The starting design is a 118-residue nanobody set against helices and a loop of its target, a putative 2-succinyl-6-hydroxy-2,4-cyclohexadiene-1-carboxylate synthase from Eubacteriales.

Target: MFITIDNIRYAVVTRGTGPPMLCLHGFAENFSTWDFIHLEHCQMVLVDLIGHGHSDKPESLAPYRVSAIIGQLHKLMQLLGHQKYALMGYSMGGRLALAYTLAYPQEITRLVLESSSYGECDTQNRARRRNHDVWLAKAILVNGIEWFNGYWSGLDLFTSQQNLPHNIRDKISERRLLNLPHALANTLLGNGQGNFPCLQEQITHLSVPVLYINGEYDDKYRNIGAEFAQLNPGIRRETIRDAGHNNHIEKPHLFNEVVNNWLLY

Starting design: QVQLQESGGGLVQPGGSLRLSCAASGFTLRNYFMSWVRQAPGEGREWVSSIAPFDDDGYYADSVKGRFTIARDNVKNTLYLLMDSLKSDDTAVYYCARETYLSGFDSWGQGTQVTVSS

This is the structural model for those sequences.
Amino acid sequence: MFITIDNIRYAVVTRGTGPPMLCLHGFAENFSTWDFIHLEHCQMVLVDLIGHGHSDKPESLAPYRVSAIIGQLHKLMQLLGHQKYALMGYSMGGRLALAYTLAYPQEITRLVLESSSYGECDTQNRARRRNHDVWLAKAILVNGIEWFNGYWSGLDLFTSQQNLPHNIRDKISERRLLNLPHALANTLLGNGQGNFPCLQEQITHLSVPVLYINGEYDDKYRNIGAEFAQLNPGIRRETIRDAGHNNHIEKPHLFNEVVNNWLLY
Amino acid sequence: QVQLQESGGGLVQPGGSLRLSCAASGFTLRNYFMSWVRQAPGEGREWVSSIAPFDDDGYYADSVKGRFTIARDNVKNTLYLLMDSLKSDDTAVYYCARETYLSGFDSWGQGTQVTVSS
């Protein structure tokens, strides 16, 4: 179905029955990233984020900013009639899910973060990340989406995906190739890691139950998961064996088991 | 195995120039963001400059813009930092570092000392 919020049209699919869970995909993905995930006693609310999938891809930058995205997703959940719900996010979607939960803690029953960060808190590191985001945005605009597909799939975080069946690797590539260069560029400039706020202090006071999931081969995000738990000892951590950065595609059965078990508490 | 080795440091007068080199082995330098990072006595590490993968786009900290130039030689697999108009505040150990887009600095050289003194 399509839902329009402040002149931005969002593609949304619901799957399953029970308490709702809003699910946010990663950069250059769409809600089909969740195709192998089936949560028991849960209605998954799958959204294509702004600039992705079948959702609108405005030319202006302002709607791609973190606060704008979060406000629109909140209005979307209100329009759907959801007052209390779980939230799950992968990578970019996880950063947005964390920021969303901090903005609307009374509405979030549980938070699932997959391979996600809380922002870059060192000032020089943030500036450097911003420079990288600006470079990549320009490179996508200049070289096009096929170049981006090759570049992105070659990043160290995705090395384990080479072990996936050919048909799954093809689906990942096909999904990426459907993106528009200007929309990916605006996403990086609006809410890339260099433009995402440092949320470190807010995590220490977070009362929402949180599950943090990382892949065994994803050393960076395993370490970030340890940082989350140090900041807030109530945060539960799970590592998916034999998985890299994208756990829900690489090991969907283990991912389903971990999330289903945690949601039943 | 990934190795980074800096050279070209030394003592120079204010207003002088130096060229630092960083020889890379075990990987193709042009495929990564490569950075210069410096550490003055008693201070933390300060990012100086980076060069983007596949092209010659250079990025600079405000403290060095217009005075320093980052470059690479893809045939020699070597990174350079051309430093002009040196100031006493530029005195530091200069490190070459490799960076992946999503993972941050994953490899460092041993550093080369630059001393700017009259």
């Amino acid at each position: 179905m399509f839902i329009t919020i402040d002149n931005i049209r969002y593609a949304v699919v619901t799957r399953g029955t029970g308490p709702p869970m809003l699910c946010l995909h990663g950069f250059a993905e769409n809600f089909s990233t969740w195709d192998f995930i089936h949560l028991e006693h849960c209605q998954m609310v799958l959204v294509d984020l702004i600039g992705h999938g079948h959702s609108d891809k405005p030319e202006s930058l302002a709607p791609y900013r973190v606060s704008a995205i979060i406000g629109q997703l909140h209005k979307l959940m209100q329009l759907l009639g959801h007052q209390k719900y779980a939230l799950m996010g992968y990578s970019m979607g996880g950063r947005l899910a964390l920021a969303y939960t901090l903005a609307y803690p009374q509405e979030i029953t549980r938070l699932v973060l997959e391979s996600s960060s809380y922002g870059e808190c060192d000032t020089q590191n943030r500036a450097r990340r911003r420079n990288h985001d600006v470079w990549l945005a320009k490179a996508i605009l200049v070289n096009g989406i096929e170049w981006f597909n090759g570049y992105w799939s070659g990043l160290d975080l995705f090395t384990s995906q080479q072990n996936l069946p050919h048909n799954i690797r093809d689906k990942i590539s096909e999904r990426r190739l459907l993106n528009l260069p200007h929309a990916l560029a605006n996403t990086l400039l609006g809410n890339g890691q260099g433009n995402f706020p440092c949320l470190q202090e807010q995590i220490t006071h977070l009362s929402v139950p949180v599950l943090y999931i990382n892949g065994e081969y994803d050393d960076k995000y395993r370490n970030i998961g340890a940082e989350f738990a140090q900041l807030n000892p109530g945060i539960r951590r799970e590592t998916i064996r034999d998985a890299g950065h994208n756990n829900h595609i690489e090991k969907p059965h283990l991912f389903n088991e971990v999330v289903n078990n945690w949601l039943l508490y | 195995q990934v190795q980074l080795q800096e050279s070209g440091g030394g003592l120079v007068q204010p207003g002088g120039s130096l060229r630092l080199s960083c020889a890379a082995s075990g990987f193709t330098l042009r495929n990564y963001f490569m950075s210069w990072v410096r550490q003055a006595p008693g201070e933390g590490r300060e990012w100086v400059s980076s060069i983007a993968p596949f092209d010659d786009d250079g990025y600079y900290a405000d403290s060095v813009k217009g005075r320093f130039t980052i470059a690479r030689d893809n045939v020699k697999n070597t990174l350079y930092l051309l430093m002009d108009s040196l100031k006493s505040d530029d005195t530091a150990v200069y490190y070459c570092a490799r960076e992946t887009y999503l993972s941050g600095f994953d490899s460092w050289g041993q550093g080369t000392q630059v001393t700017v003194s009259s």

All structures and effects on binding here are computed estimates, not measurements. Numbering is sequential along each chain, without an antibody scheme.

The binder's CDR1 and CDR2 loops gather around target Trp135. Its CDR3 meets target Arg128, Arg129 and His132, and reaches a hydrophobic patch formed by Trp152, Leu155 and Leu157.

## Mutant 1

Binder Phe33 rests on target His132 and Trp135, Asp57 pairs with target Lys138, and Tyr101 lies against target His132, Leu136, Trp152 and Leu155, hydrogen-bonding to Arg129 and Asp133. Does putting leucine in place of Phe33, arginine in place of Asp57 and glycine in place of Tyr101 sacrifice binding strength?

Prediction: Yes, a great deal, and the mutant cannot be placed reliably. Losing two rings and reversing a charge could each contribute.

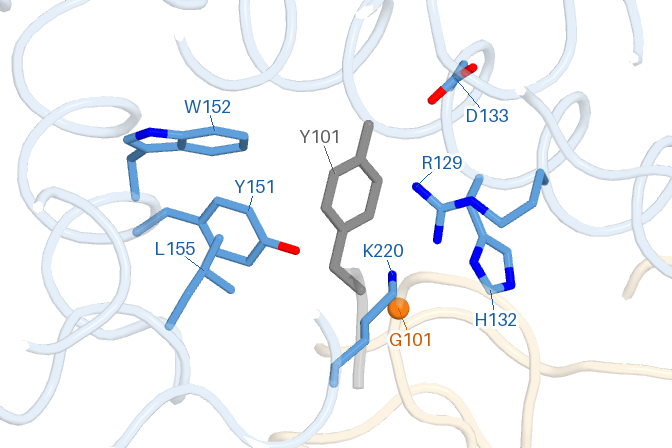
Glycine in place of Tyr101, overlaid on the earlier pose near target His132 and Trp152, with the old side chain gray, the new residue orange and the target blue. The close-ups each come from a single predicted structure, whose polar contacts are dashed; the text counts only contacts that most of the models share.

## Mutant 2

Binder Glu99 forms a salt bridge with target Arg128 and a hydrogen bond to His132, which the binder's Phe33 and Tyr101 also touch. Should histidine in place of Phe33, serine in place of Glu99 and lysine in place of Tyr101 weaken binding?

Prediction: Yes, it should be far worse than the working design. No dependable pose emerges. Removing an acid and adding a positive charge near the target's arginines may be responsible.

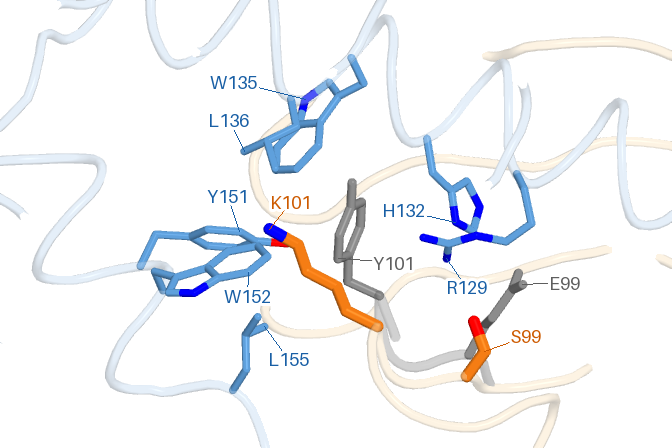
Lysine in place of Tyr101 and serine in place of Glu99, overlaid on the earlier pose near target Arg129 and His132.

## Mutant 3

Binder Tyr101 lies against target Trp152 and its neighbours, while Ser103 only grazes target Leu157 and Lys220. Should we prioritize valine in place of Tyr101 with tyrosine in place of Ser103?

Prediction: No, modelled binding falls. Tyr103 meets target Leu157, Lys220 and Tyr221 and hydrogen-bonds to Asp218, but Val101 makes only backbone hydrogen bonds. The packing lost at 101 may outweigh the gains.

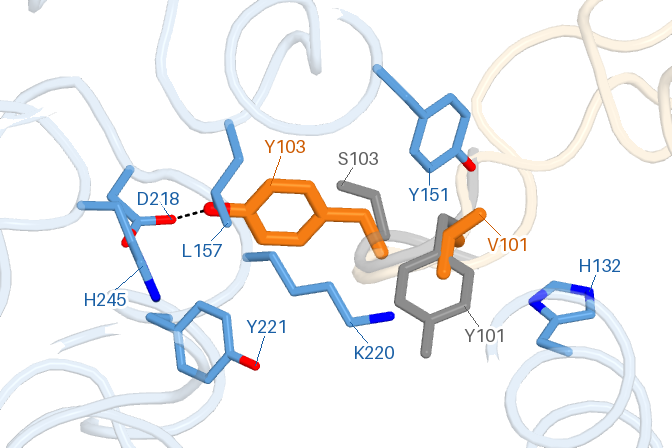
Valine in place of Tyr101 and tyrosine in place of Ser103, with target His132, Leu157, Asp218 and Tyr221.

## Mutant 4

Binder Tyr59 touches target Asn131, and Phe105 leans on target Arg128. With glutamine in place of Tyr59 and tryptophan in place of Phe105, how does affinity compare with the working design's?

Prediction: It matches closely, and the mutations are not kept. Both new residues retain their predecessors' partners, suggesting some tolerance at these positions.

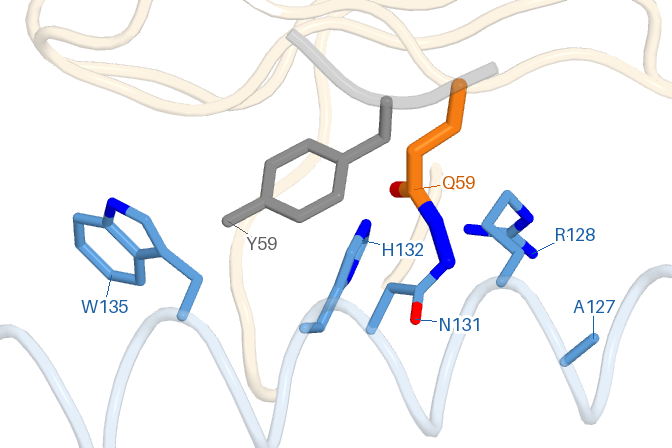
Glutamine in place of Tyr59, near target Arg128 and Asn131.

## Mutant 5

Binder Phe33 covers target His132 and Trp135, and Phe105 covers target Arg128. Is lysine in place of Phe33 with aspartate in place of Phe105 affinity-enhancing, affinity-reducing or neutral?

Prediction: Strongly affinity-reducing, with no trustworthy pose. Charged side chains probably cannot replace the broad packing surfaces of these rings, though their separate effects are unknown.

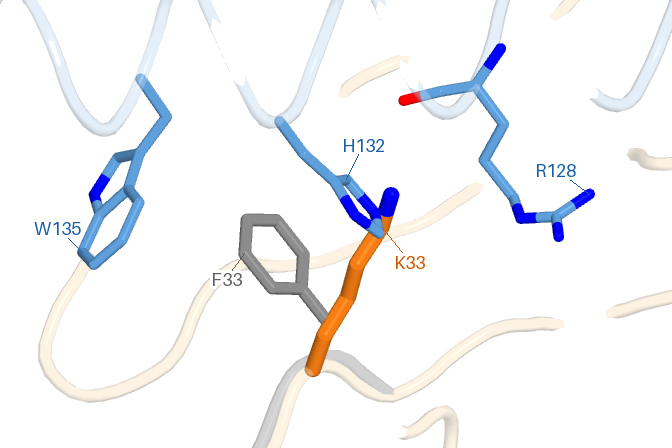
Lysine in place of Phe33, overlaid on the earlier pose beside target Arg128, His132 and Trp135.

## Mutant 6

Binder Glu99 engages target Arg128 and His132. What is the effect of leucine in place of Glu99 alone?

Prediction: Very unfavourable, as computed binding suffers greatly. The pose is uncertain, but leucine's side chain can form neither the salt bridge nor the hydrogen bond, so the carboxylate likely matters.

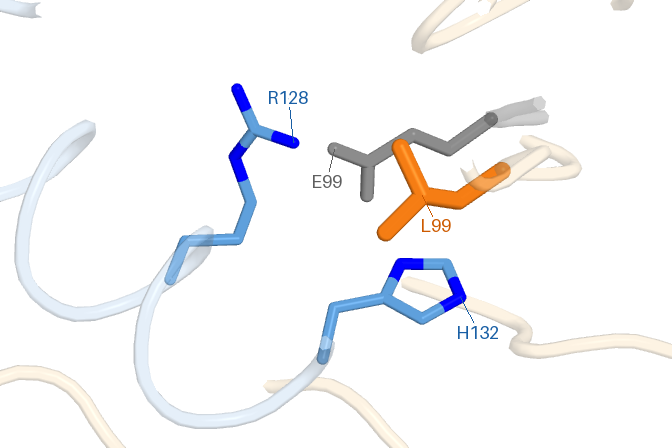
Leucine in place of Glu99, with target Arg128 and His132.

## Mutant 7

Binder Ala52 sits against target Trp135. Does tyrosine in place of Ala52 sacrifice binding strength?

Prediction: No, strength is roughly preserved, and alanine stays. The ring also reaches target Asn131 and His132, but binder Tyr59 loses its contact with Asn131 and Asp57 loses its salt bridge. Gains and losses may cancel.

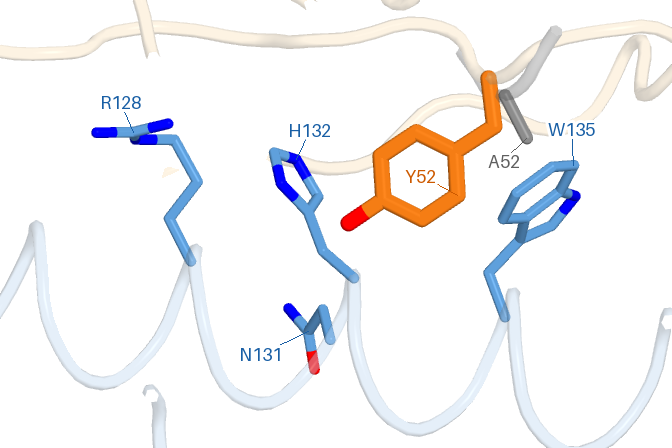
Tyrosine in place of Ala52, beside target Asn131, His132 and Trp135.

## Mutant 8

Binder Pro53 also rests on target Trp135. Should a mutant with serine in place of Pro53 bind worse than the working design?

Prediction: Yes, it should bind worse. Serine hydrogen-bonds to Trp135 instead, and nearby contacts shift. Proline's nonpolar ring or its restraint on the loop may suit this spot better.

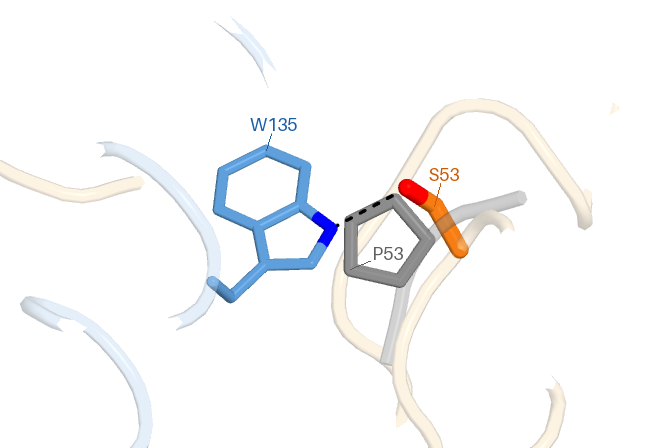
Serine in place of Pro53 beside target Trp135, with the old binder overlaid on the new pose.

## Mutant 9

Binder Thr100 hardly reaches target Asp156. Does glutamine in place of Thr100 deserve priority?

Prediction: Yes, expected binding rises, and this becomes the working design. Gln100 lies against target Leu155 and Asp156 and hydrogen-bonds to the latter's backbone. Its longer side chain probably spans a gap that threonine leaves open.

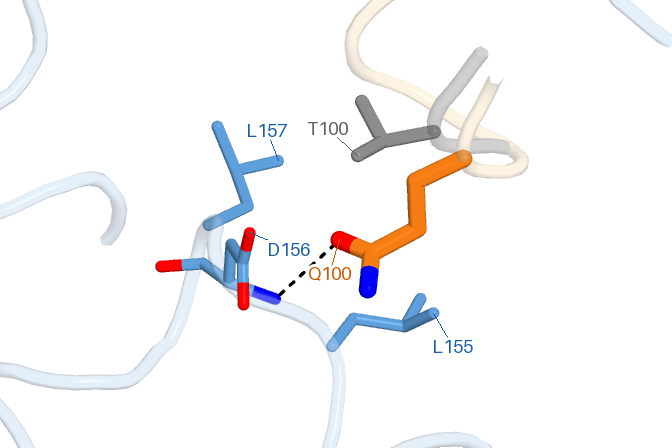
Glutamine in place of Thr100, with target Leu155, Asp156 and Leu157.

## Mutant 10

Binder Tyr101 touches target Arg129, His132, Leu136, Trp152 and Leu155 and hydrogen-bonds to Asp133, while Phe105 meets target Arg128. How does affinity compare with histidine in place of Tyr101 and serine in place of Phe105?

Prediction: It falls far short of the working design. His101 keeps some packing but loses Arg129, Leu155 and the hydrogen bond, and Ser105 finds no stable partner. Either mutation could account for the drop.

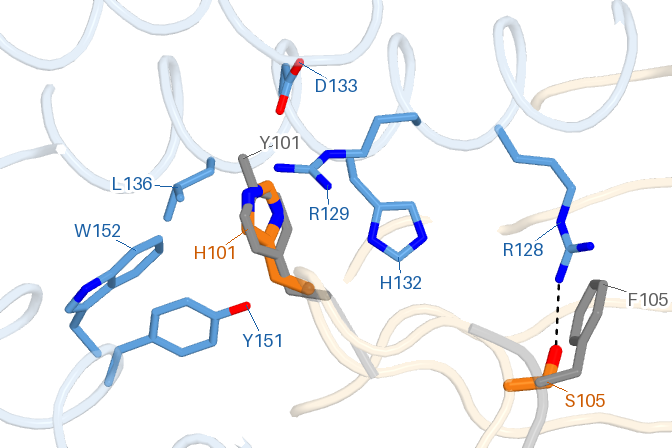
Histidine in place of Tyr101 and serine in place of Phe105, with target Arg128, His132, Asp133 and Trp152.

## Mutant 11

Binder Glu99 still pairs with target Arg128 and touches His132. How should we classify asparagine in place of Glu99?

Prediction: Sharply affinity-reducing. Asn99 only brushes those two residues. A neutral amide cannot form the salt bridge, so polarity alone appears insufficient.

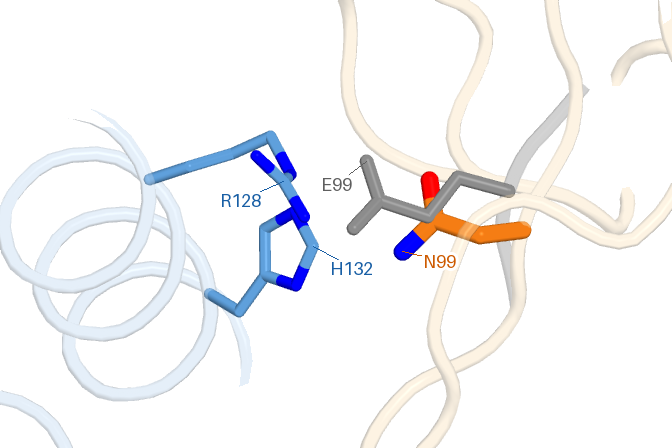
Asparagine in place of Glu99, near target Arg128 and His132.

## Mutant 12

Binder Glu99 pairs with target Arg128, Tyr101 spans target His132 and Trp152, and Ser103 skims target Asp156 and Lys220. What is the effect of aspartate in place of Glu99, proline in place of Tyr101 and glutamine in place of Ser103?

Prediction: Favourable. Modelled binding improves, and all three are carried forward. Asp99 bridges to both target Arg128 and Arg129 and hydrogen-bonds to His132. Pro101 touches target Leu155 and makes a backbone hydrogen bond to Arg129. Gln103 lies on target Leu157 and bonds to its backbone, although binder Gln100 loses its hold on Leu155 and the Asp156 backbone.

Tyrosine is therefore dispensable in this combination. New polar contacts and a stiffer loop may compensate, but no single mutation can take the credit.

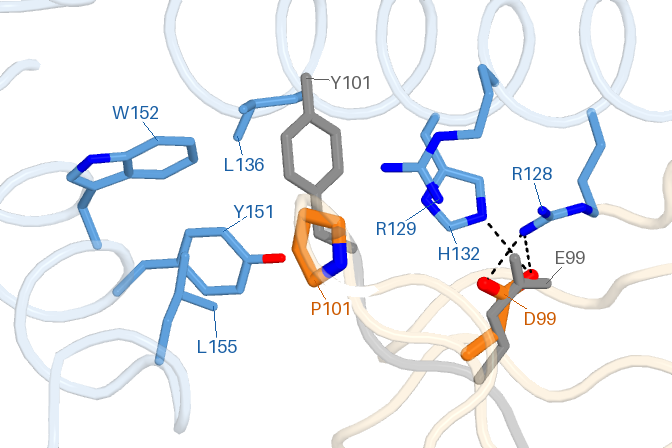
Proline in place of Tyr101 and aspartate in place of Glu99, with target Arg128, Arg129, His132 and Leu155.

## Mutant 13

Binder Phe33 contacts target His132 and Trp135, Asp99 pairs with both target arginines, and Phe105 rests on Arg128. Is strength sacrificed with asparagine in place of Phe33, serine in place of Asp99 and glycine in place of Phe105?

Prediction: Yes, severely, and no reliable pose remains. Stripping out the acid and both rings probably removes much of the grip on this helix.

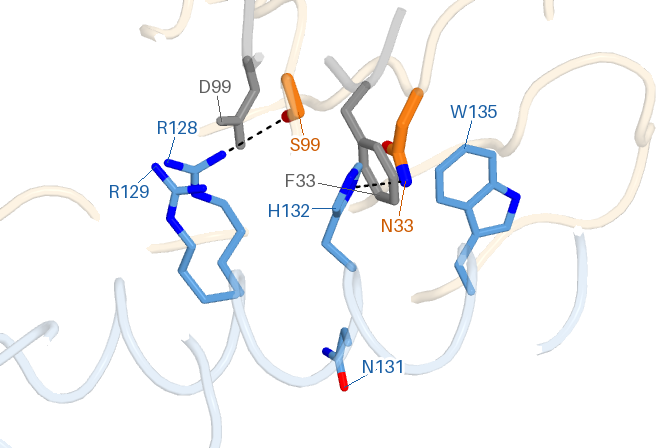
Serine in place of Asp99 and asparagine in place of Phe33, with target Arg128, Arg129, His132 and Trp135.

## Mutant 14

Binder Phe33 sits on target His132 and Trp135, whereas Asp56 has no lasting target contact. Should tryptophan in place of Phe33 with glycine in place of Asp56 bind worse?

Prediction: No, it should bind better, and it becomes the working design. Trp33 keeps both partners and adds target Asn131. Binder Tyr32 gains a hydrogen bond to target Asp156 and Phe54 meets target Tyr151, while Asp99 loses its Arg129 bridge and some packing. The larger ring plausibly helps, though glycine may also let CDR2 adjust.

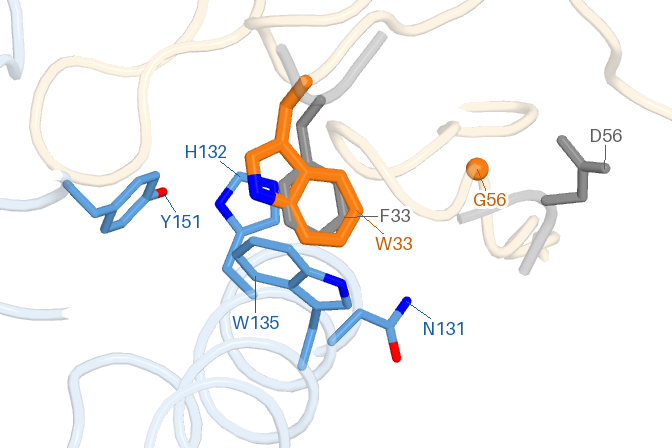
Tryptophan in place of Phe33 and glycine in place of Asp56, with target Asn131, His132, Trp135 and Tyr151.

## Mutant 15

Binder Tyr32 and Gln100 both hydrogen-bond to target Asp156, and Tyr59 touches target Asn131. Should we prioritize histidine in place of Tyr32, asparagine in place of Tyr59 and methionine in place of Gln100?

Prediction: No, expected binding falls. Asn59 still touches Asn131 and Met100 touches Asp156, but His32 has no consistent partner. Losing the hydrogen bonds to Asp156 is a likely cause.

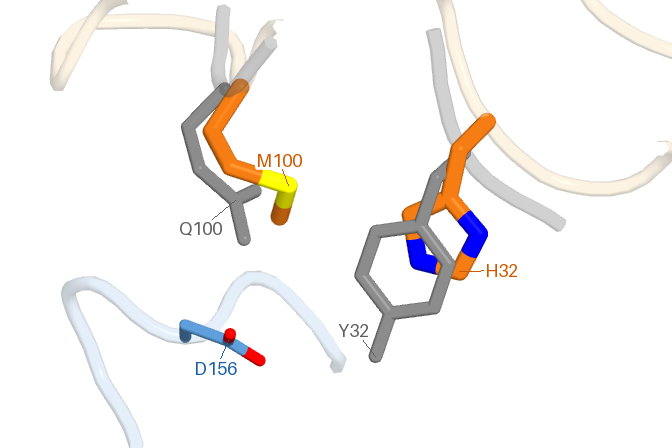
Methionine in place of Gln100 and histidine in place of Tyr32, near target Asp156.

## What this target wants

The best design is mutant 14, predicted to bind far better than the start. It carries Trp33, Gly56, Asp99, Gln100, Pro101 and Gln103, and its interface is modelled with confidence.

Final design: QVQLQESGGGLVQPGGSLRLSCAASGFTLRNYWMSWVRQAPGEGREWVSSIAPFDGDGYYADSVKGRFTIARDNVKNTLYLLMDSLKSDDTAVYYCARDQPLQGFDSWGQGTQVTVSS

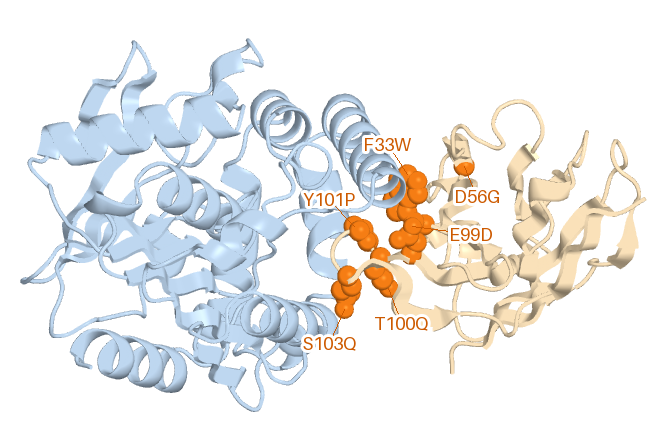
The final complex, with the target pale blue, the binder pale orange and side chains that differ from the start as orange spheres.

The predictions favour an acid at binder position 99, facing target Arg128 and His132. They favour aromatic rings at 33, against target His132 and Trp135, and at 105, against Arg128, although that evidence comes from combined mutations. Proline suits position 53 beside target Trp135.

Along the target's Leu155 to Leu157 loop, they favour hydrogen-bonding side chains with enough reach: glutamine at 100, and possibly Tyr32 and Gln103, while Leu102 supplies hydrophobic packing. Proline at 101 works alongside Asp99 and Gln103, whereas the other replacements there all belong to poorer mutants.

The predictions argue against neutralizing position 99 or trading the rings at 33 and 105 for small or charged residues. Extra bulk alone, as at position 52, need not improve predicted binding.